# Nanobody design against a PilZ domain-containing protein

The target was a PilZ domain-containing protein from Paremcibacter congregatus: MEAMSKKSITTLDRNARKSIRQSVLLGAVIEAGDYEFNCKAYNLSLGGVRLKLNLPLALNSMVKTSVKGSDFLQAQVVWVDKGFIGLSFAHSPEEVAKCLGELGARLPKS

The starting nanobody, numbered sequentially along its chain: EVQLVESGGGVVQPGGSLRLSCVASRIISSNEKMAWYRQTPGNQRDWLATIFIGNATAYADSVKGRFTVSRDNAKNTVYLQMNSLRPEDTALYYCRDFDYGYWGQGTLVTVSS

The two are predicted to dock like this:
């Protein structure tokens, strides 16, 4: 279980802290089929993202997601666990970084 | 280490089809994601399609419905089937292995009447 965090995206840039104690919650949108849902994002990297979302999405299905108002990125559902969904981006780390703007410049590759 | 060799390019008329191949020259023990890109002179490489280890696929809007990516893991090969080709599809086409980030020299597709 990952707590719905008390910190912003700047905690993903948490190298300055000796211990990382809280997840960062970013506003996110997932597009699955013809529907969009607002949710929260965790563990964002240039390779993927974890979303807090209780939807019956199939493993290996394709979705699109936007984090903190970005353009939509295409991704595969790579795991589903207890109201969380793990996504792997279809795009290279370089393209994800461009899509996420300043946020992307500070993210780990995976 | 992985090296990638693209092939199958050529000259076709508008509306034609080509199938491109991308063969890995060394063993790819896990290729979670493989992708196709293209580049026109003076421009950056544009992403076209990605195929994931479970064979799910994603496409850029400009090629969705016309291009199909697939693969044969036994042959270490990824394919790009290109249908309904247009003059703006003229480009040098590359495949990429996301795990290693390598590029090949590409294969040229020219769509011209």

All structures and binding effects described here were computed, not measured.

## CDR2 and its neighboring loops

The first trial put glutamate in place of the binder's Ala58, and predicted binding was reduced. This CDR2 alanine had rested against target Gln74, where a longer, charged side chain may not fit. The variant could not be placed reliably, so the starting design remained the template, the best design so far and the base for each new change.

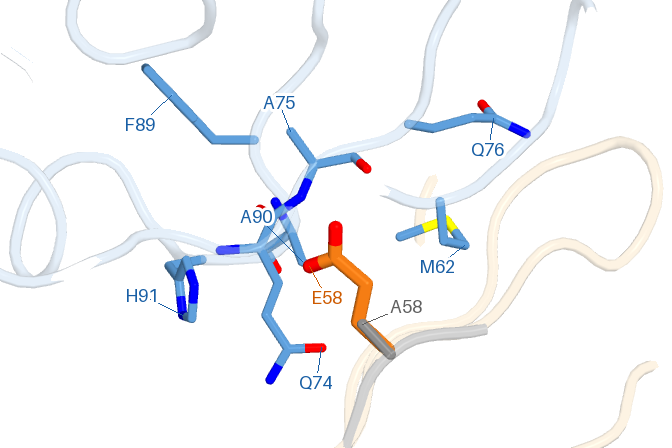
Glutamate in place of Ala58, overlaid on the template's pose near target Gln74, with the old side chain gray, the new one orange and target residues blue. These views use one predicted model apiece and draw its polar contacts as dashes; the text goes by what most predictions agree on, which may be fewer bonds.

Methionine in place of Lys33, with serine in place of Phe98, also reduced predicted binding. In CDR1, Lys33 had hydrogen-bonded to target Ser88 and the backbone of Phe89, which methionine cannot replicate. In CDR3, Phe98 had covered target Ala90, His91 and Ser92. No dependable pose emerged, and either loss could have been responsible.

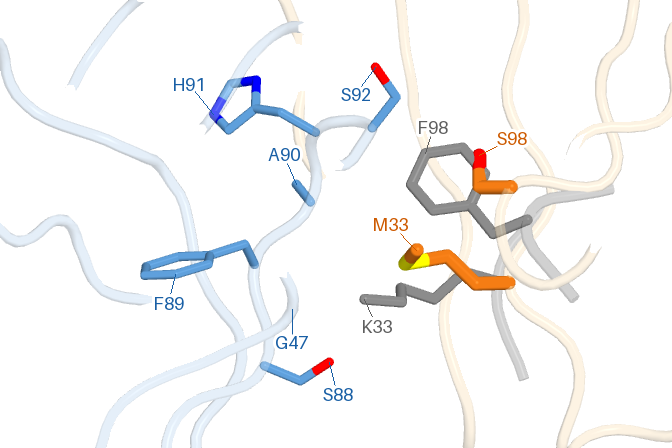
Methionine at 33 and serine at 98, overlaid near target Ser88 through Ser92.

With valine in place of Thr50 and phenylalanine in place of Thr57, predicted binding was reduced and the pose became uncertain. Thr50 had touched target Ala90 and hydrogen-bonded to its backbone, while Thr57 only grazed target Met62. Valine keeps threonine's shape without its hydroxyl, a plausible cost, though the bulky new ring may also have mattered.

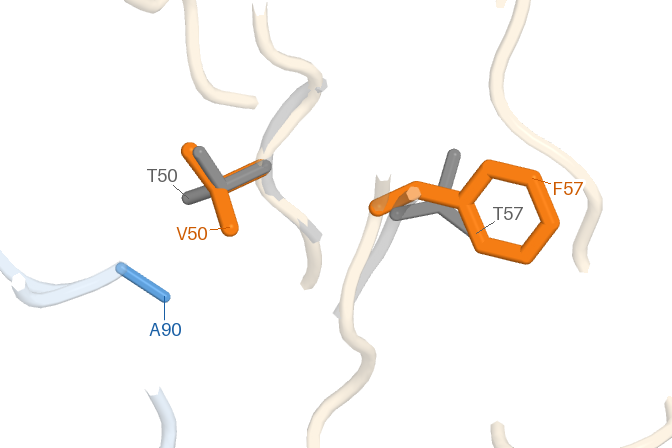
Valine at 50 and phenylalanine at 57, overlaid near target Ala90.

Glutamate in place of Phe52 reduced predicted binding. The CDR2 ring had lain across target Met62, Gln76, Ser88, Phe89 and Ala90. The variant had no trustworthy pose, perhaps because covering that partly nonpolar patch with a carboxylate meant shedding water for little return.

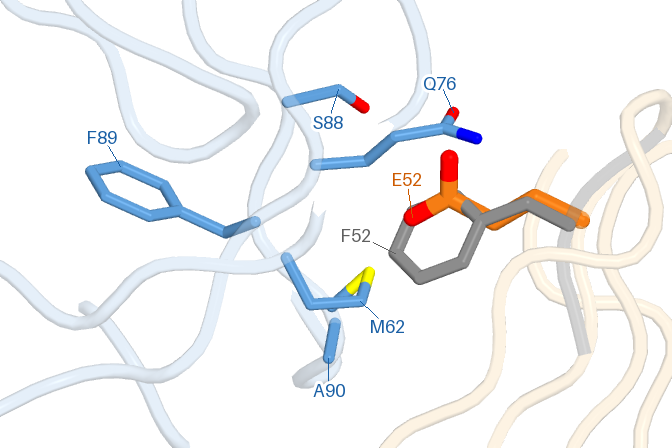
Glutamate at 52, overlaid near target Met62, Gln76 and Ala90.

## Around target Ala90 and His91

Next came tyrosine in place of both Thr50 and Phe98, and predicted binding was reduced. Both binder residues had contacted target Ala90, so enlarging them together may have crowded that spot. The new arrangement was too uncertain to check this.

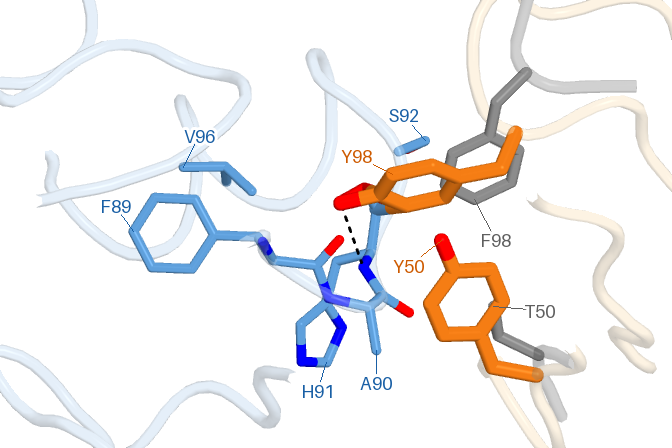
Tyrosines at 50 and 98, with target Ala90, His91 and Ser92.

Proline in place of Arg96, paired with leucine in place of Phe98, reduced predicted binding and left the pose unresolved. Arg96 had formed a salt bridge with target Glu94. Proline removed that charge and may have strained CDR3, while leucine reshaped the surface facing target His91. Their effects could not be separated.

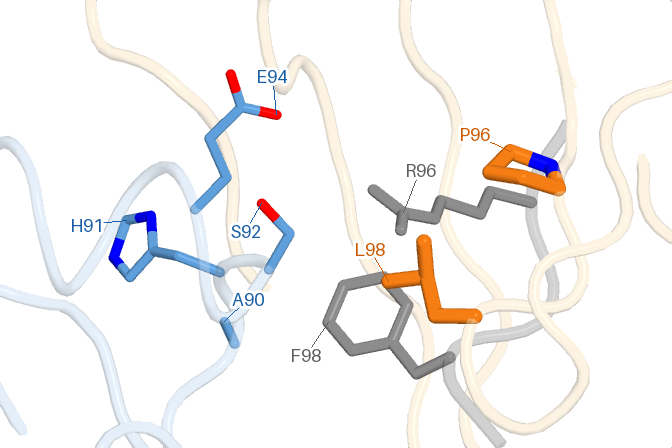
Proline at 96 and leucine at 98, with target His91, Ser92 and Glu94.

A trial of tyrosine in place of Phe52 and threonine in place of Phe98 likewise reduced predicted binding, yielding no reliable complex. The changes added a hydroxyl to the ring facing target Met62 and removed the ring facing target His91. Both contacts may have preferred purely nonpolar side chains.

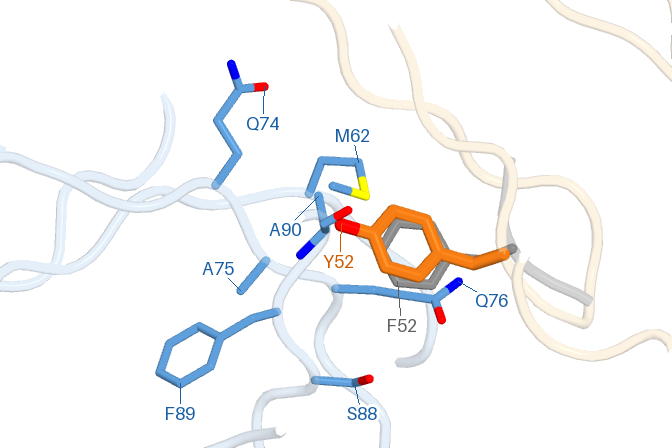
Tyrosine at 52, overlaid near target Met62, Gln76 and Ala90.

When aspartate went in place of both Glu32 and Phe98, predicted binding was reduced. Glu32, in CDR1, had no consistent target contact, so suspicion fell mainly on the short, charged replacement for the ring against target Ala90 through Ser92. No credible pose was available to confirm it.

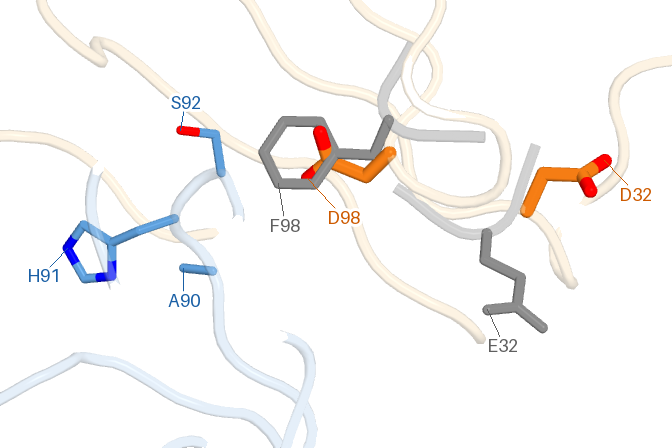
Aspartates at 32 and 98, with target Ala90, His91 and Ser92.

Leucine in place of Thr50 and arginine in place of Ala58 together reduced predicted binding. Leucine could not supply threonine's side-chain hydrogen bond to target Ala90, and arginine brought length and charge beside target Gln74. Either might explain why the variant had no settled position.

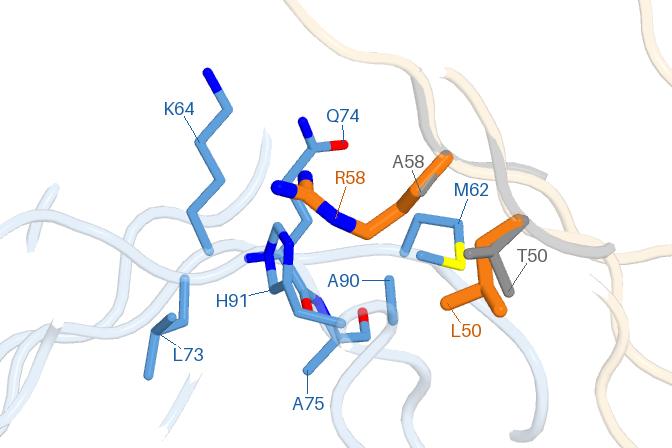
Leucine at 50 and arginine at 58, overlaid near target Gln74 and Ala90.

Histidine in place of Phe98, tried alone, reduced predicted binding and left the complex uncertain. The side chain was still a ring, but smaller and more polar, suggesting that aromatic character alone did not satisfy target Ala90, His91 and Ser92.

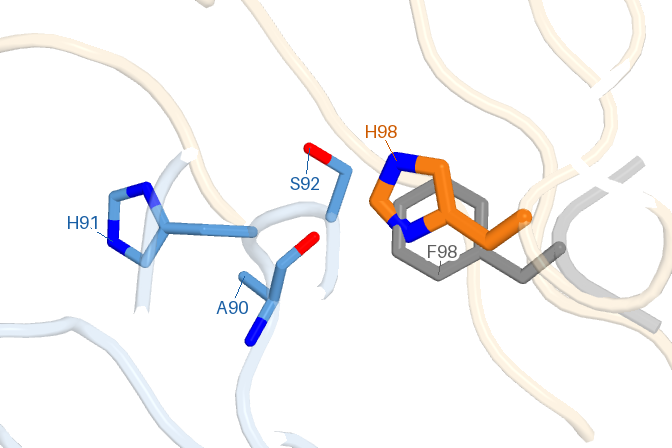
Histidine at 98, with target Ala90, His91 and Ser92.

## The CDR2 turn beside target Met62

Glycine in place of Ala56 improved predicted binding. Alanine had pressed against target Met62, whereas glycine only brushed Met62 and Gln76, and the binder's Phe98 lost its close contact with target Ala90. These contacts did not explain the gain, although glycine's backbone freedom may have eased the turn. This design became the template.

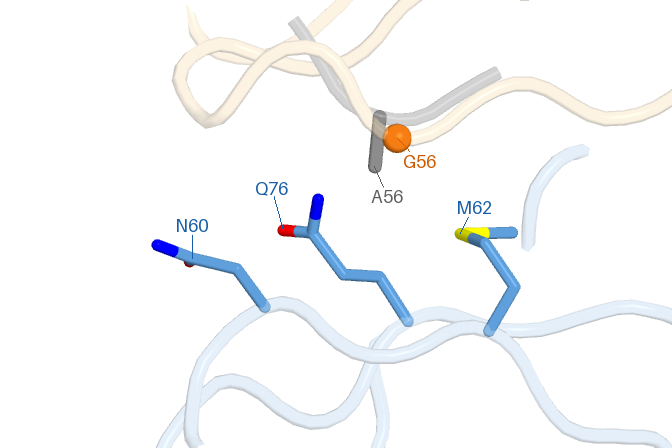
Glycine at 56, with target Asn60, Met62 and Gln76.

Valine in place of the new Gly56, with serine in place of Thr57, reduced predicted binding. Both original residues had made only glancing contact with target Met62, and the variant had no dependable pose. Branched valine restricts the backbone, consistent with a turn that preferred glycine, but serine's share was unknown.

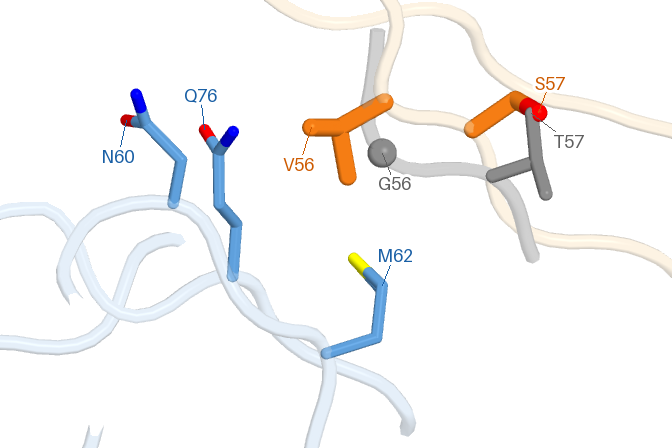
Valine at 56 and serine at 57, with target Asn60, Met62 and Gln76.

With glutamine in place of Phe52 and leucine in place of Gly54, predicted binding was greatly reduced. A polar amide replaced the ring spanning target Met62 through to Ala90, and a bulky side chain appeared where glycine had skimmed target Asn60 and Gln76. Lost nonpolar contact or a distorted turn could each account for the unresolved pose.

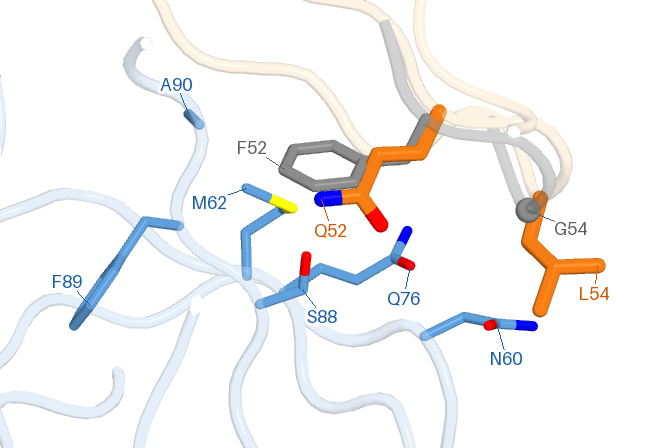
Glutamine at 52 and leucine at 54, overlaid near target Asn60, Met62 and Gln76.

Alanine in place of Ile53, together with asparagine in place of Arg96, improved predicted binding. Ile53 had lacked a lasting contact, but Ala53 hydrogen-bonded through its backbone to target Gln76. Arg96 by then only grazed target Ser92, and Asn96 made no regular contact. The binder's Tyr100 also met target Pro93, while Phe98 loosened from target His91 and Ser92. The new hydrogen bond may have helped, but neither change was isolated. Both entered the template.

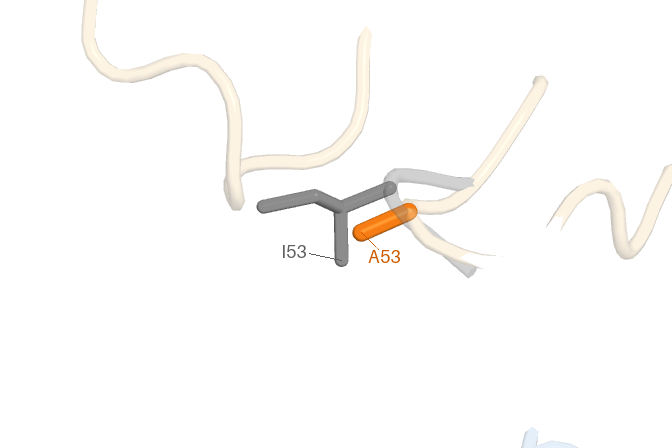
Alanine at 53, with no target residue close enough to be drawn.

## The two flanks, from target Gln74 to Glu95

Leucine in place of Phe98, this time alone, reduced predicted binding. Leucine sat against target His91 and Ser92, which the ring now scarcely reached, and the binder's framework Tyr37 gained hydrogen bonds to target Ser92 and Glu95. However, binder Ala58 lost target Gln74 and binder Tyr100 lost target Pro93. Those losses may have outweighed the local gains.

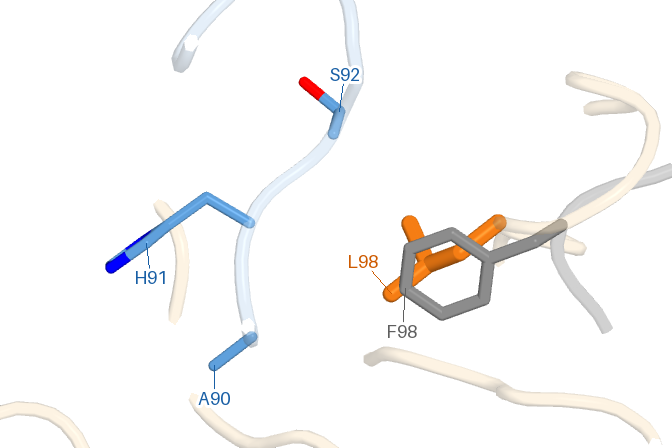
Leucine at 98, with target Ala90, His91 and Ser92.

Predicted binding was sharply reduced by isoleucine in place of Ala58. Alanine had fitted against target Gln74, and the variant could not be positioned with confidence. Since nonpolar isoleucine fared poorly as charged glutamate had, size looked like the shared problem.

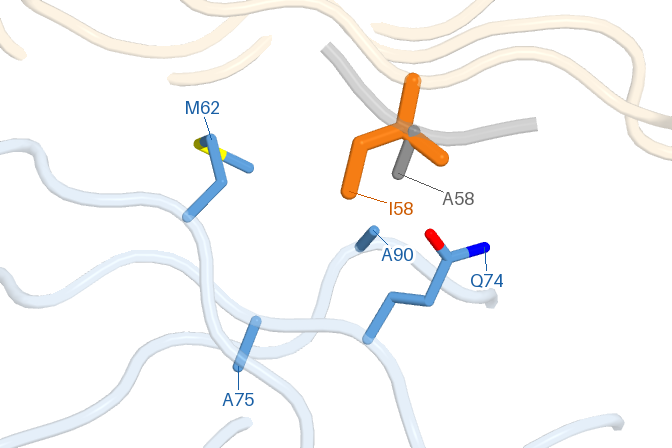
Isoleucine at 58, with target Met62, Gln74 and Ala90.

Asparagine in place of Tyr59, with isoleucine in place of Phe98, reduced predicted binding. Asn59 kept tyrosine's backbone hydrogen bond to target Gln74, and Ile98 made firmer contact with target His91. Binder Tyr37 again gained hydrogen bonds to target Ser92 and Glu95, while binder Tyr100 lost target Pro93. The contacts offered no clear explanation for the decline.

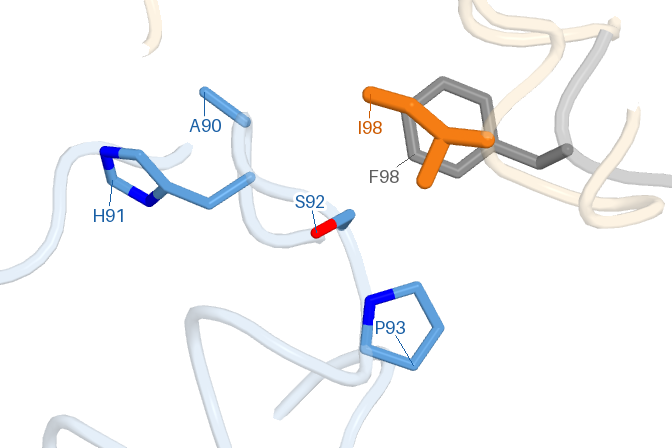
Isoleucine at 98, with target Ala90 through Pro93.

Methionine in place of Phe52, combined with leucine in place of Phe98, improved predicted binding. Met52 retained the ring's contacts with target Met62, Gln76, Ser88 and Ala90, and Leu98 settled against target His91 and Ser92. Binder Tyr37 shifted from target Ser92 to touch and hydrogen-bond with Glu95, while binder Trp47 lost its contact and hydrogen bond with target Ala90.

Leucine alone had been unfavorable on this same template, so methionine made the difference in that setting. Its flexible, nonpolar chain may have let both sites seat together. The pair joined the template.

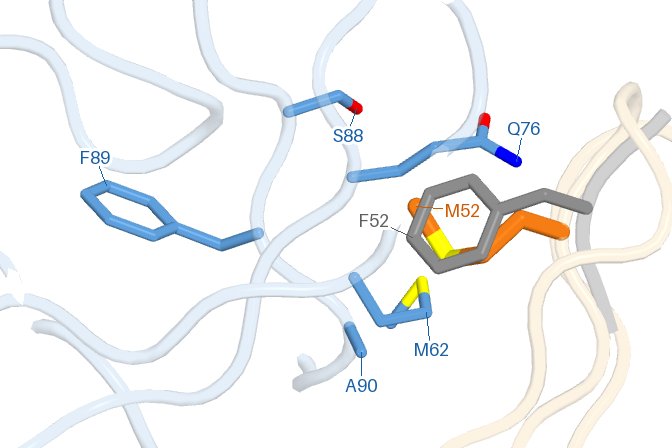
Methionine at 52, with target Met62, Gln76, Ser88, Phe89 and Ala90.

## CDR1 and target Ser88

Methionine in place of Lys33, now on its own, greatly reduced predicted binding and left no reliable pose. Lysine had still been hydrogen-bonding to target Ser88 and the backbone of Phe89. Methionine has similar reach but no amino group, implying that the polar tip was what mattered.

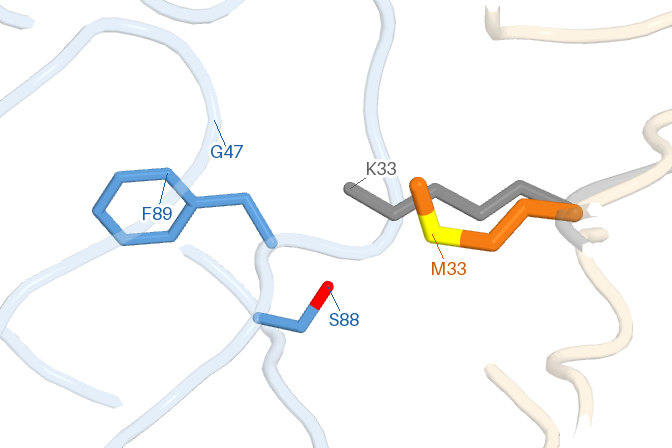
Methionine at 33, overlaid near target Gly47, Ser88 and Phe89.

## The whole interface

The best design carried Met52, Ala53, Gly56, Asn96 and Leu98. Its predicted binding was much improved over the start, with moderate confidence in the modelled interface.

Its sequence: EVQLVESGGGVVQPGGSLRLSCVASRIISSNEKMAWYRQTPGNQRDWLATIMAGNGTAYADSVKGRFTVSRDNAKNTVYLQMNSLRPEDTALYYCNDLDYGYWGQGTLVTVSS

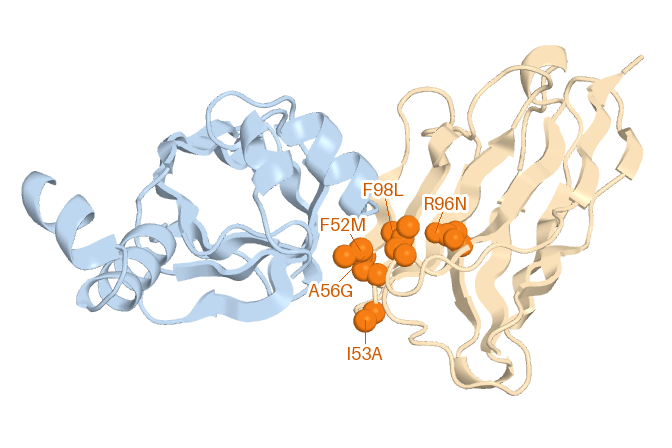
The final complex, with the target pale blue, the binder pale orange and side chains that differ from the start as orange spheres.

## What this target wants

The predictions favored polar anchors along target Ser88 through Ala90: binder Lys33 most clearly, and Thr50, whose replacements were only tested in pairs. They favored a small residue at binder position 58 against target Gln74, beside a backbone hydrogen bond from position 59, and glycine at 56. Framework Trp47 and Tyr37 completed the interface at target His91 and Glu95.

The preferred nonpolar contacts were binder Met52 across target Met62, Gln76, Ser88 and Ala90, and binder Leu98 against target His91 and Ser92, with leucine favored only alongside that methionine. The predictions argued against removing the amino group at binder position 33, adding bulk at 58, or placing polar or charged side chains at 52 and 98.